Our target is a type II toxin-antitoxin system PemK/MazF family toxin from a Gemmatimonadota bacterium.

The target sequence: MRQFDDDRGDPWVASVAEEDGGDYKGRFYLVLEGGGANRGHPAVALTDVRWNSLKTARRTLGTMSGVELRRRLRSALGRSRAP

The starting nanobody, numbered sequentially along the chain: QVQLVESGGGLVQAGDSLRLSCAASGRTSSILYIAWFRQAPGKEREFVAAISWRLGITYYADSVRGRFTISKDNAKNTVNLRMNSLKSEDTAIYYCAALVYTDGPISFDESNFDYWGQGTQVTVSS

Backbone model:
């Protein structure tokens, strides 16, 4: 897991989830979760960001910049609903 | 596939507390959220509370915030709903549900939940 703040200073947690229905490579994907304070947008699944293993996913997530995480969050919310 | 079994329902008096449990089995590694929904007679099923399976982050409907607590027991793959200060309007069938996959912003609409328990009745007498 990796904590970061969005552009408004609200806390989010980045984590890795596993897709249902198979054990294929690339089944691990990024999830951003804003907690209870973000009741309208509790979380965002970023299924276009994937890894082949949990170990690789956790290592890569630990080194991602807050700037990159914020950019991905903005993009995903803009695709569905912009604040 | 995920199987969910609720337990702990019953008849109580207003002001009482009650604890519901939801036991999860099967492919639990793919669960994103476990949520409780409820359906009162003649009403649509409504969201009550949810917990992030991986992170333990909790979410509540406004009508239960401050009275209900959702929690997860990792050792038992069980999600609990502790209901305090019960009111007659809390009378409903309570369902446990699992969200296992989606893309983009996540909402707790019932249509996003793939697996459901059979429900447990909670009746609050005045």
């Amino acid at each position: 897991m990796r904590q970061f703040d969005d552009d408004r200073g609200d806390p989010w947690v980045a984590s890795v989830a596993e897709e249902d229905g198979g054990d294929y490579k690339g089944r691990f994907y990024l999830v951003l979760e804003g907690g209870g304070a973000n009741r309208g947008h509790p979380a965002v699944a970023l299924t276009d960001v994937r890894w082949n293993s949990l170990k690789t996913a956790r290592r890569t997530l630990g080194t991602m910049s807050g700037v990159e995480l914020r950019r991905r969050l903005r993009s995903a919310l803009g695709r569905s609903r912009a604040p | 596939q995920v199987q969910l079994v609720e337990s702990g329902g019953g008849l109580v008096q207003a002001g009482d507390s009650l604890r519901l449990s939801c036991a999860a089995s099967g492919r639990t590694s793919s669960i994103l959220y476990i949520a409780w929904f409820r359906q009162a007679p003649g009403k649509e099923r409504e969201f009550v509370a949810a917990i992030s399976w991986r992170l333990g982050i909790t979410y509540y409907a406004d009508s239960v915030r401050g009275r209900f607590t959702i929690s997860k027991d990792n050792a038992k793959n069980t999600v609990n709903l502790r209901m305090n200060s019960l009111k007659s309007e809390d009378t409903a069938i309570y369902y446990c549900a699992a969200l296992v996959y989606t893309d983009g912003p996540i909402s707790f609409d019932e249509s996003n939940f793939d697996y459901w328990g059979q429900g447990t009745q909670v009746t609050v007498s005045s």

All structures and binding effects here are computed rather than measured.

We begin with S29E in the nanobody's CDR1, where the serine just brushes target E18. The predicted consequence is greatly weakened binding relative to our reference, the starting design. No reliable pose emerges, perhaps because the new glutamate is repelled by E18 and its acidic neighbors.

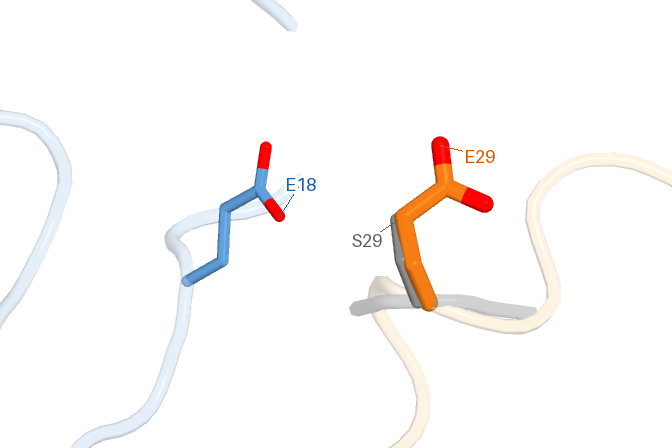
S29E laid onto the reference pose near target E18, with the old side chain gray, the new one orange and target residues blue. The close-ups each come from a single predicted structure, whose polar contacts are dashed; the text counts only contacts that most of the models share.

Now take I106T in CDR3. The isoleucine rests on target A43, and their backbones share a hydrogen bond. Following this mutation, the target is expected to be bound far worse than by the reference. The mutant finds no dependable placement. Threonine keeps the branched shape but is smaller and polar, so this spot probably wants nonpolar bulk.

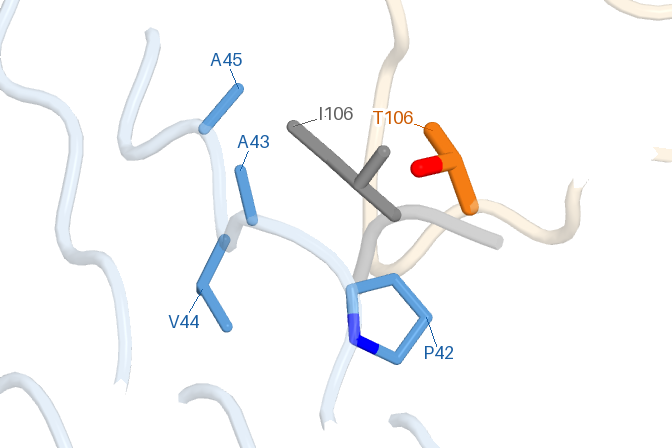
I106T beside target P42, A43, V44 and A45.

Next we combine S29G, F108Y and Y115Q. S29 grazes target E18, while in CDR3, F108 lies against target P42 and Y115 hydrogen-bonds to target D20. This mutant's predicted affinity sinks far below the reference. Y108 hardly reaches P42, Q115 has no stable partner, and the binder's Y33 and Y59 lose their hydrogen bonds to target E33. The losses may add up, but we cannot separate them.

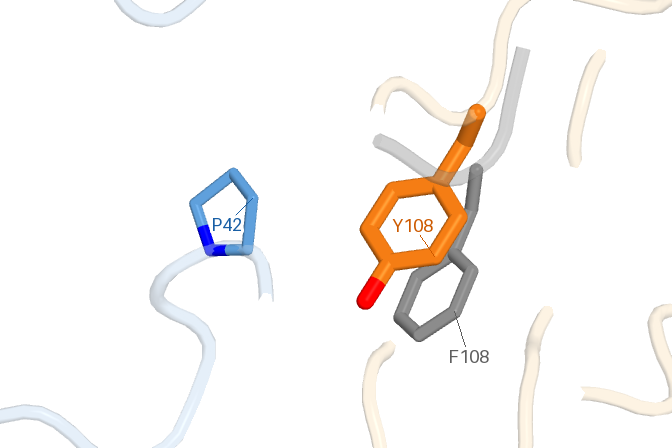
F108Y beside target P42.

Consider S52H, L55D and G104D. In CDR2, S52 hydrogen-bonds to target E33, and L55 covers target M1, V13 and E33. In CDR3, G104 pairs backbones with target A45. Against the reference, these mutations are predicted to leave a much poorer binder. There is no trustworthy pose. An aspartate beside E33 is one suspect, and crowding where serine and glycine stood is another.

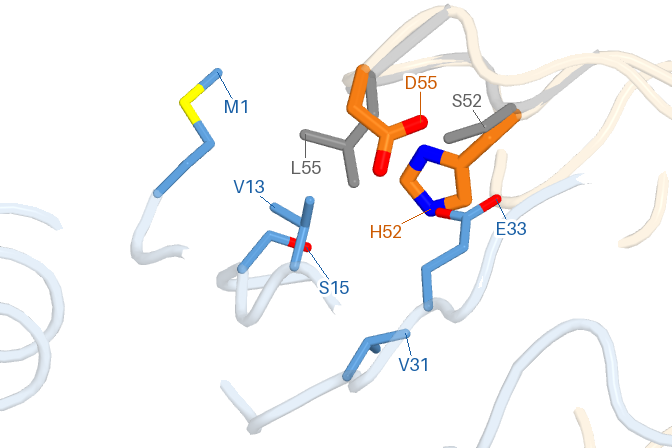
L55D and S52H laid onto the reference pose near target M1, V13 and E33.

We turn to L55V, I57Y and D114N. L55 sits on target M1, V13 and E33, its CDR2 neighbor I57 on target E33 and G35, and D114 in CDR3 has no lasting contact. In modelled binding, this mutant outperforms the reference and takes its place. V55 keeps the leucine's partners, Y57 spreads over target V13 and E33 through G35, and the binder's R27 gains a salt bridge to target D23. A broad ring plausibly suits this glycine-rich surface, and shedding an acid may help near an acidic target, though no mutation is tested alone.

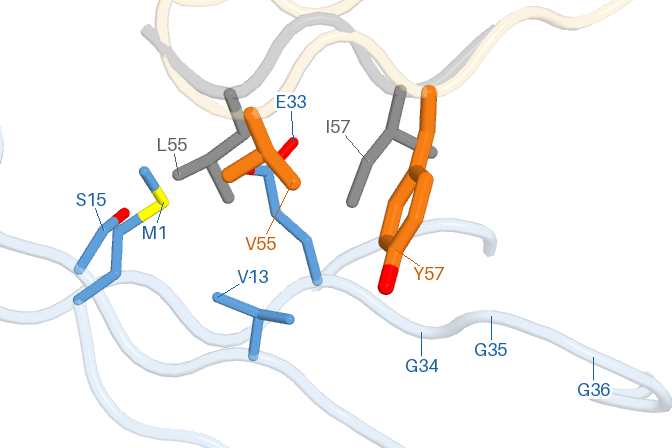
L55V and I57Y near target M1, V13, E33, G34 and G35.

With those three carried forward, we try I106F, replacing the isoleucine that holds target A43 by side chain and backbone. The computed summary is a neutral change, so the reference stays. The ring gives up A43 for target H41 and P42. That looks like an even trade, consistent with a need for nonpolar bulk more than one exact shape.

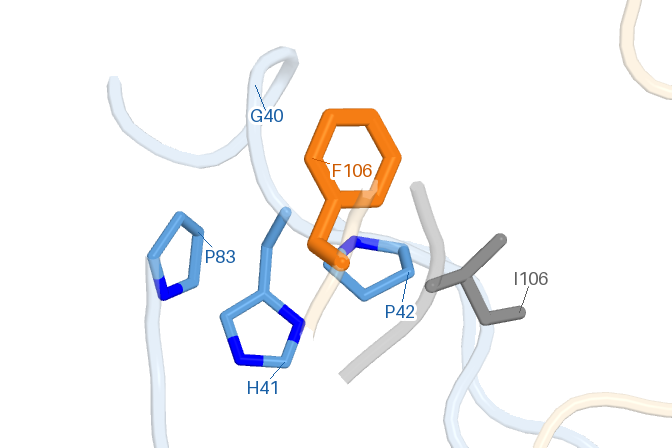
I106F near target H41 and P42, with the old binder laid onto the new pose.

Now come R54K, P105H and F108D. R54 in CDR2 lightly touches target M1, S15 through A17, and E33. P105 in CDR3 leans on target H41 and S80, and F108 on target P42. The predicted consequence is sharply weakened binding. No convincing complex forms. Replacing a ring that covers proline with a carboxylate seems costly, but losing the rigid P105 or the arginine could matter too.

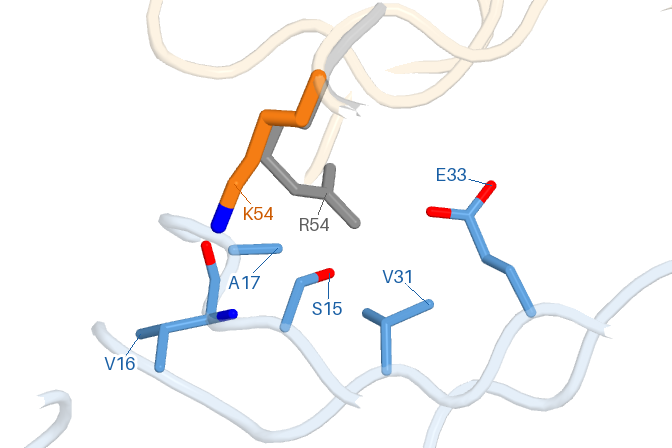
R54K laid onto the reference pose near target S15, V16, A17 and E33.

What about S52R, at the serine that hydrogen-bonds to target E33? Following this mutation, the target is predicted to be bound much worse than by the reference. The arginine does form a salt bridge with E33 and reaches the backbone of target R39 and H41. But the binder's Y33 loses target E33 and A43, and its Y59 loses target P42. A long side chain apparently displaces its neighbors here, at a cost that the charge pair cannot repay.

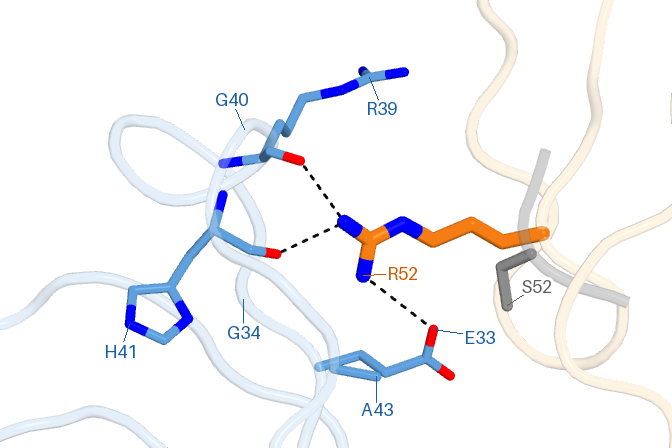
S52R among target E33, R39, H41 and A43.

R54G removes the arginine that skims target M1, S15 through A17, and E33. This mutant's predicted affinity falls below the reference. Glycine retains only a faint touch on M1. Even a loosely placed arginine may contribute positive charge near an acidic surface, and glycine may also slacken the loop.

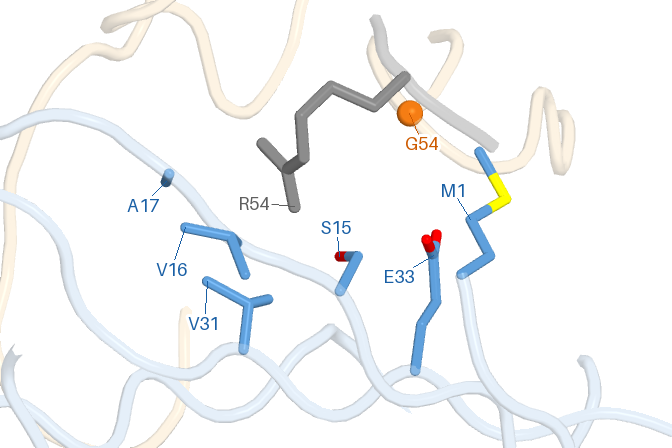
R54G near target M1, S15, V16, A17 and E33.

Let us combine S30N, P105D and I106V. S30 in CDR1 touches and hydrogen-bonds to target D20, P105 meets target H41 and S80, and I106 holds target A43. Against the reference, we are predicted to get a far poorer binder. N30 keeps D20, but D105 scarcely reaches S80, and V106 touches target P42 and A43 without the backbone bond. The binder's D103 also loses its bond to the backbone of target T47. This suggests a disturbed CDR3, without singling out a mutation.

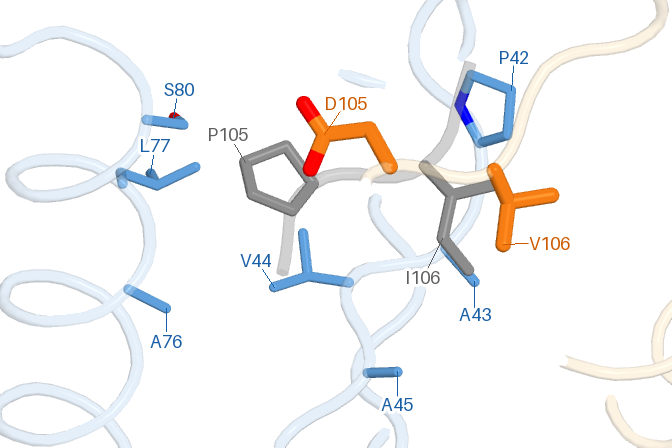
P105D and I106V near target P42, A43 and S80.

Next are S30H, S52K and F108K, at residues that meet target D20, E33 and P42, respectively. The mutant's computed binding underperforms the reference by a wide margin. It has no credible pose. Lysine at 52 may crowd the site as arginine seemed to, and lysine at 108 is an unlikely substitute for a ring against proline.

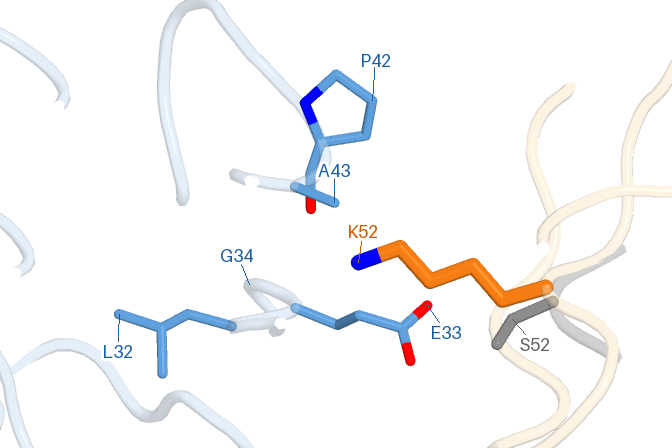
S52K laid onto the reference pose near target E33, P42 and A43.

Now L32I, V55Q and Y59F. L32 in CDR1 grazes target A17, Y29 and V31. V55 rests on target M1, V13 and E33, and Y59 in CDR2 on target P42. In summary, the prediction is an improvement, and this becomes the reference. I32 brushes only Y29, Q55 keeps V13 and E33, and F59 extends along target G40, H41 and P42. The binder's Y33 swaps its hydrogen bond from target E33 to the backbone of A43. Dropping a hydroxyl may let ring 59 settle against this loop, but the credit belongs to the set.

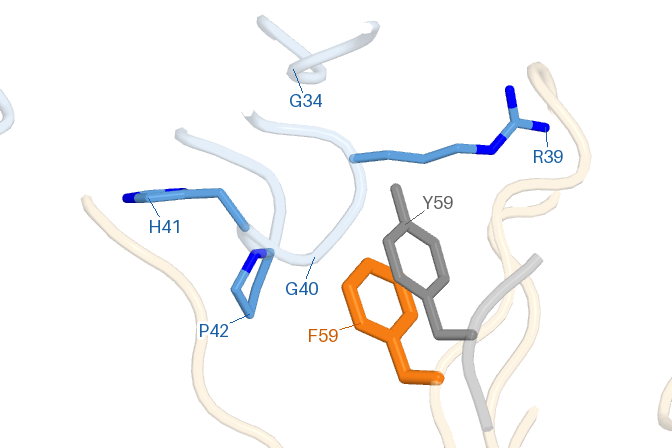
Y59F beside target G40, H41 and P42.

On that background we make Y101R in CDR3. The tyrosine lies on target E19, Y29 and T47 and hydrogen-bonds to target R50. The predicted consequence is severely weakened binding. Arginine forms a salt bridge with E19, but abandons Y29 and T47 and comes close to the positive R50. Lost aromatic packing and charge repulsion probably outweigh the new pairing.

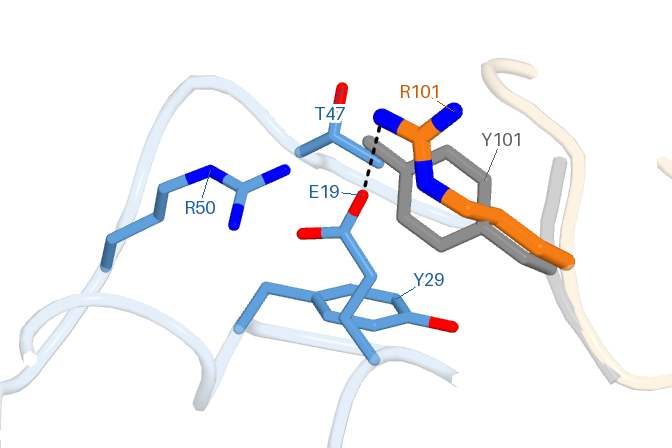
Y101R among target E19, Y29, T47 and R50.

Q55L, Y57I and F59Y restore the starting CDR2. At present, Q55 meets target V13 and E33, Y57 covers target E33 through G35 and R39, and F59 lines target G40 through P42. Following these mutations, the target is expected to be bound far worse than by the reference. L55 regains M1, and Y59 keeps its partners while adding a hydrogen bond to the H41 backbone, but I57 only grazes E33 and G34. Losing the ring at 57 is the likeliest cause, though it is not isolated.

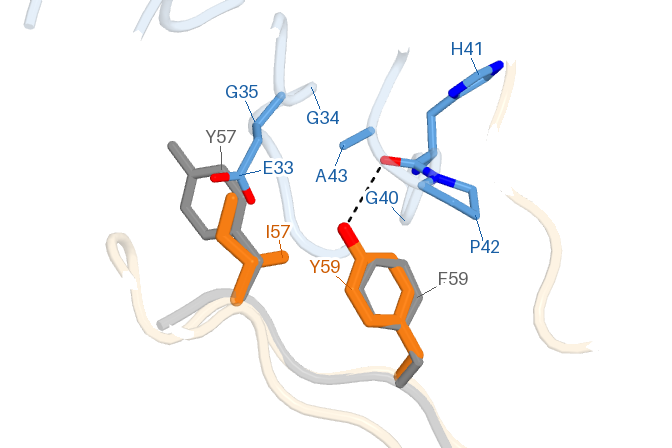
F59Y and Y57I near target E33, G34 and G40 through P42.

Take Y115N, where the tyrosine both touches and hydrogen-bonds to target D20. Predicted affinity stays about level with the reference, which we keep. Asparagine makes only slight contact with D20. The tyrosine's bond therefore seems dispensable here, perhaps because water can serve that aspartate about as well.

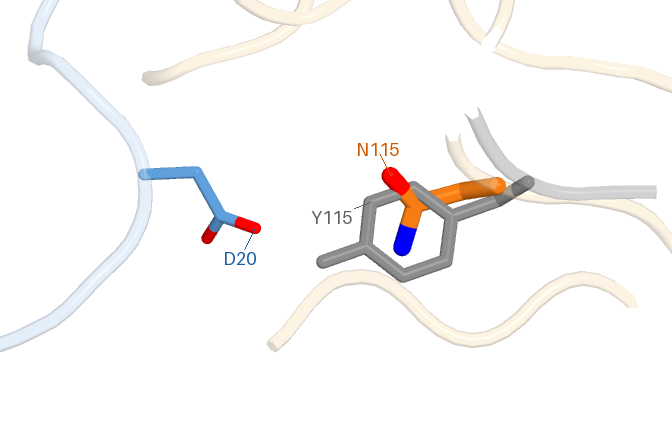
Y115N beside target D20.

Here are S29D, Y57N and F108L. S29 now hydrogen-bonds to target E18, including backbone to backbone. Y57 spans target E33 through G35 and R39, and F108 sits on target P42. Against the reference, these are predicted to leave a much poorer binder. D29 keeps the backbone bond but sets its charge beside E18. N57 bonds to the G34 backbone and touches R39 while covering less surface, and L108 loses P42. Repulsion and the two missing rings could each contribute.

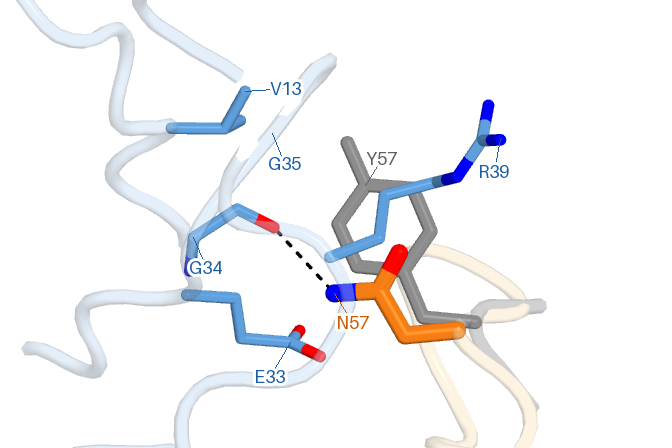
Y57N near target E33, G34, G35 and R39.

Now D103G in CDR3. The aspartate lies against target T47 and hydrogen-bonds to both its side chain and its backbone. This mutant's modelled binding outperforms the reference, so we carry it forward. Glycine makes no lasting contact, but the binder's Y101 gains target A45 and its I106 gains target P42, while Y101 and F59 shed some other contacts. The contacts alone do not explain the gain. Glycine may relax the loop, or spare it the cost of pulling an acid out of water.

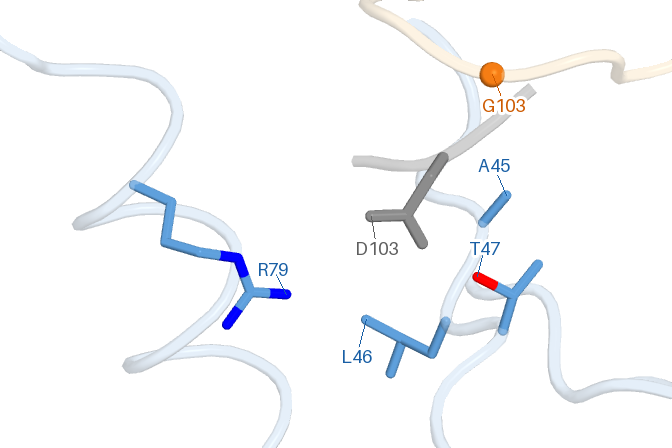
D103G near target A45, L46, T47 and R79.

We move to Y33M, S52P and Q55N. The binder's Y33, in CDR1, rests on target A43 and hydrogen-bonds to its backbone. S52 bonds to target E33, and Q55 touches target V13 and E33. The computed summary is a major setback. No reliable pose appears. Methionine and proline both lack the hydroxyls of the residues they replace, and proline may distort CDR2, but the blame cannot be divided.

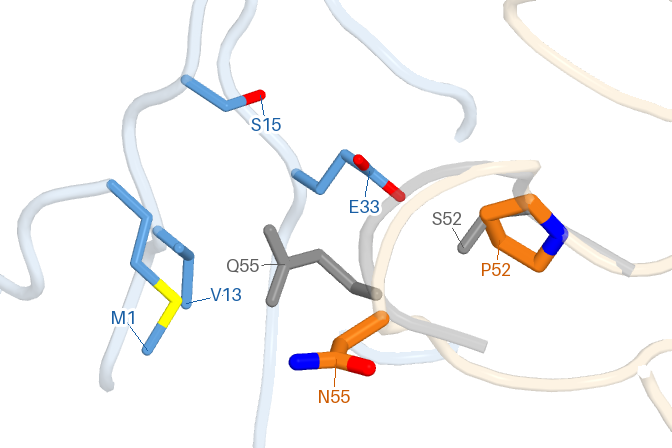
Q55N and S52P laid onto the reference pose near target V13 and E33.

Consider R27H, S30N and Y101W. The binder's R27, in CDR1, forms salt bridges with target E18 and D23 and bonds to the backbone of target E19, G21 and G22, despite lying near the target's own R27. S30 touches target D20, and Y101 covers target Y29, A45 and T47. The predicted consequence is greatly weakened binding. The complex cannot be placed with confidence. Histidine probably lacks the reach and charge for the arginine's network, although tryptophan's bulk or N30 may also contribute.

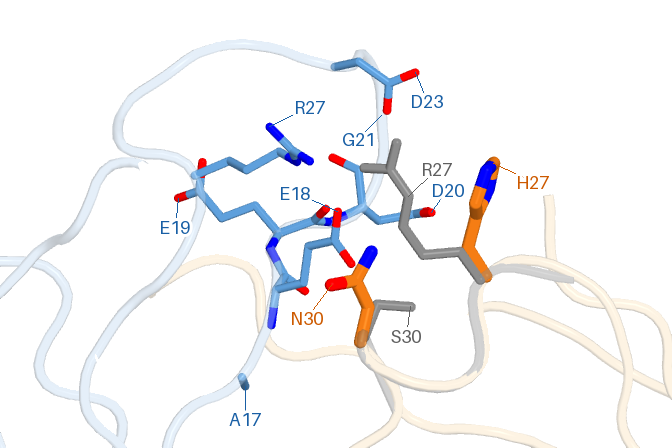
R27H and S30N laid onto the reference pose near target E18 through G21 and D23.

The best design overall is thus the D103G mutant, which carries L32I, L55Q, I57Y, Y59F, D103G and D114N relative to the start. It is predicted to bind far better than the starting nanobody, with a confidently modelled interface.

Its sequence: QVQLVESGGGLVQAGDSLRLSCAASGRTSSIIYIAWFRQAPGKEREFVAAISWRQGYTFYADSVRGRFTISKDNAKNTVNLRMNSLKSEDTAIYYCAALVYTGGPISFDESNFNYWGQGTQVTVSS

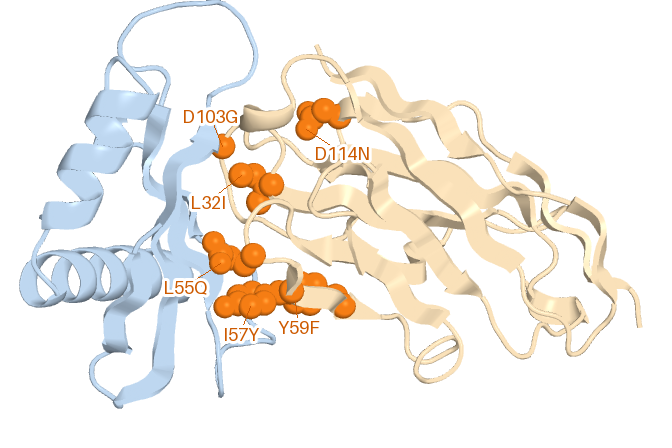
The whole final complex, with the target pale blue, the binder pale orange and side chains that differ from the start as orange spheres.

So what does this target want? Along its acidic stretch from E18 to D23, the predictions favor the binder's R27, with small neutral residues at 29 and 30. Around target E33, they favor a compact hydrogen-bonding serine at binder position 52, with R54 reaching toward target V16 and Q55 resting on target V13.

Elsewhere they favor rings and nonpolar bulk: the binder's Y57 over target E33 through G35, F59 by target G40, Y33 on target A43, and Y101 across target Y29, A45 and T47. Binder position 106 accepts isoleucine or phenylalanine near target P42 and A43, glycine is preferred to aspartate at 103, and 115 tolerates asparagine. P105 and F108 look worth keeping, although for them, as for binder positions 27, 30, 33, 55, 57 and 59, the evidence comes from combined mutations.

The predictions disfavor an acid at binder position 29, a long side chain at 52, glycine at 54, arginine at 101 and a small polar residue at 106. Above all, they favor a good fit over a new salt bridge that costs the packing around it.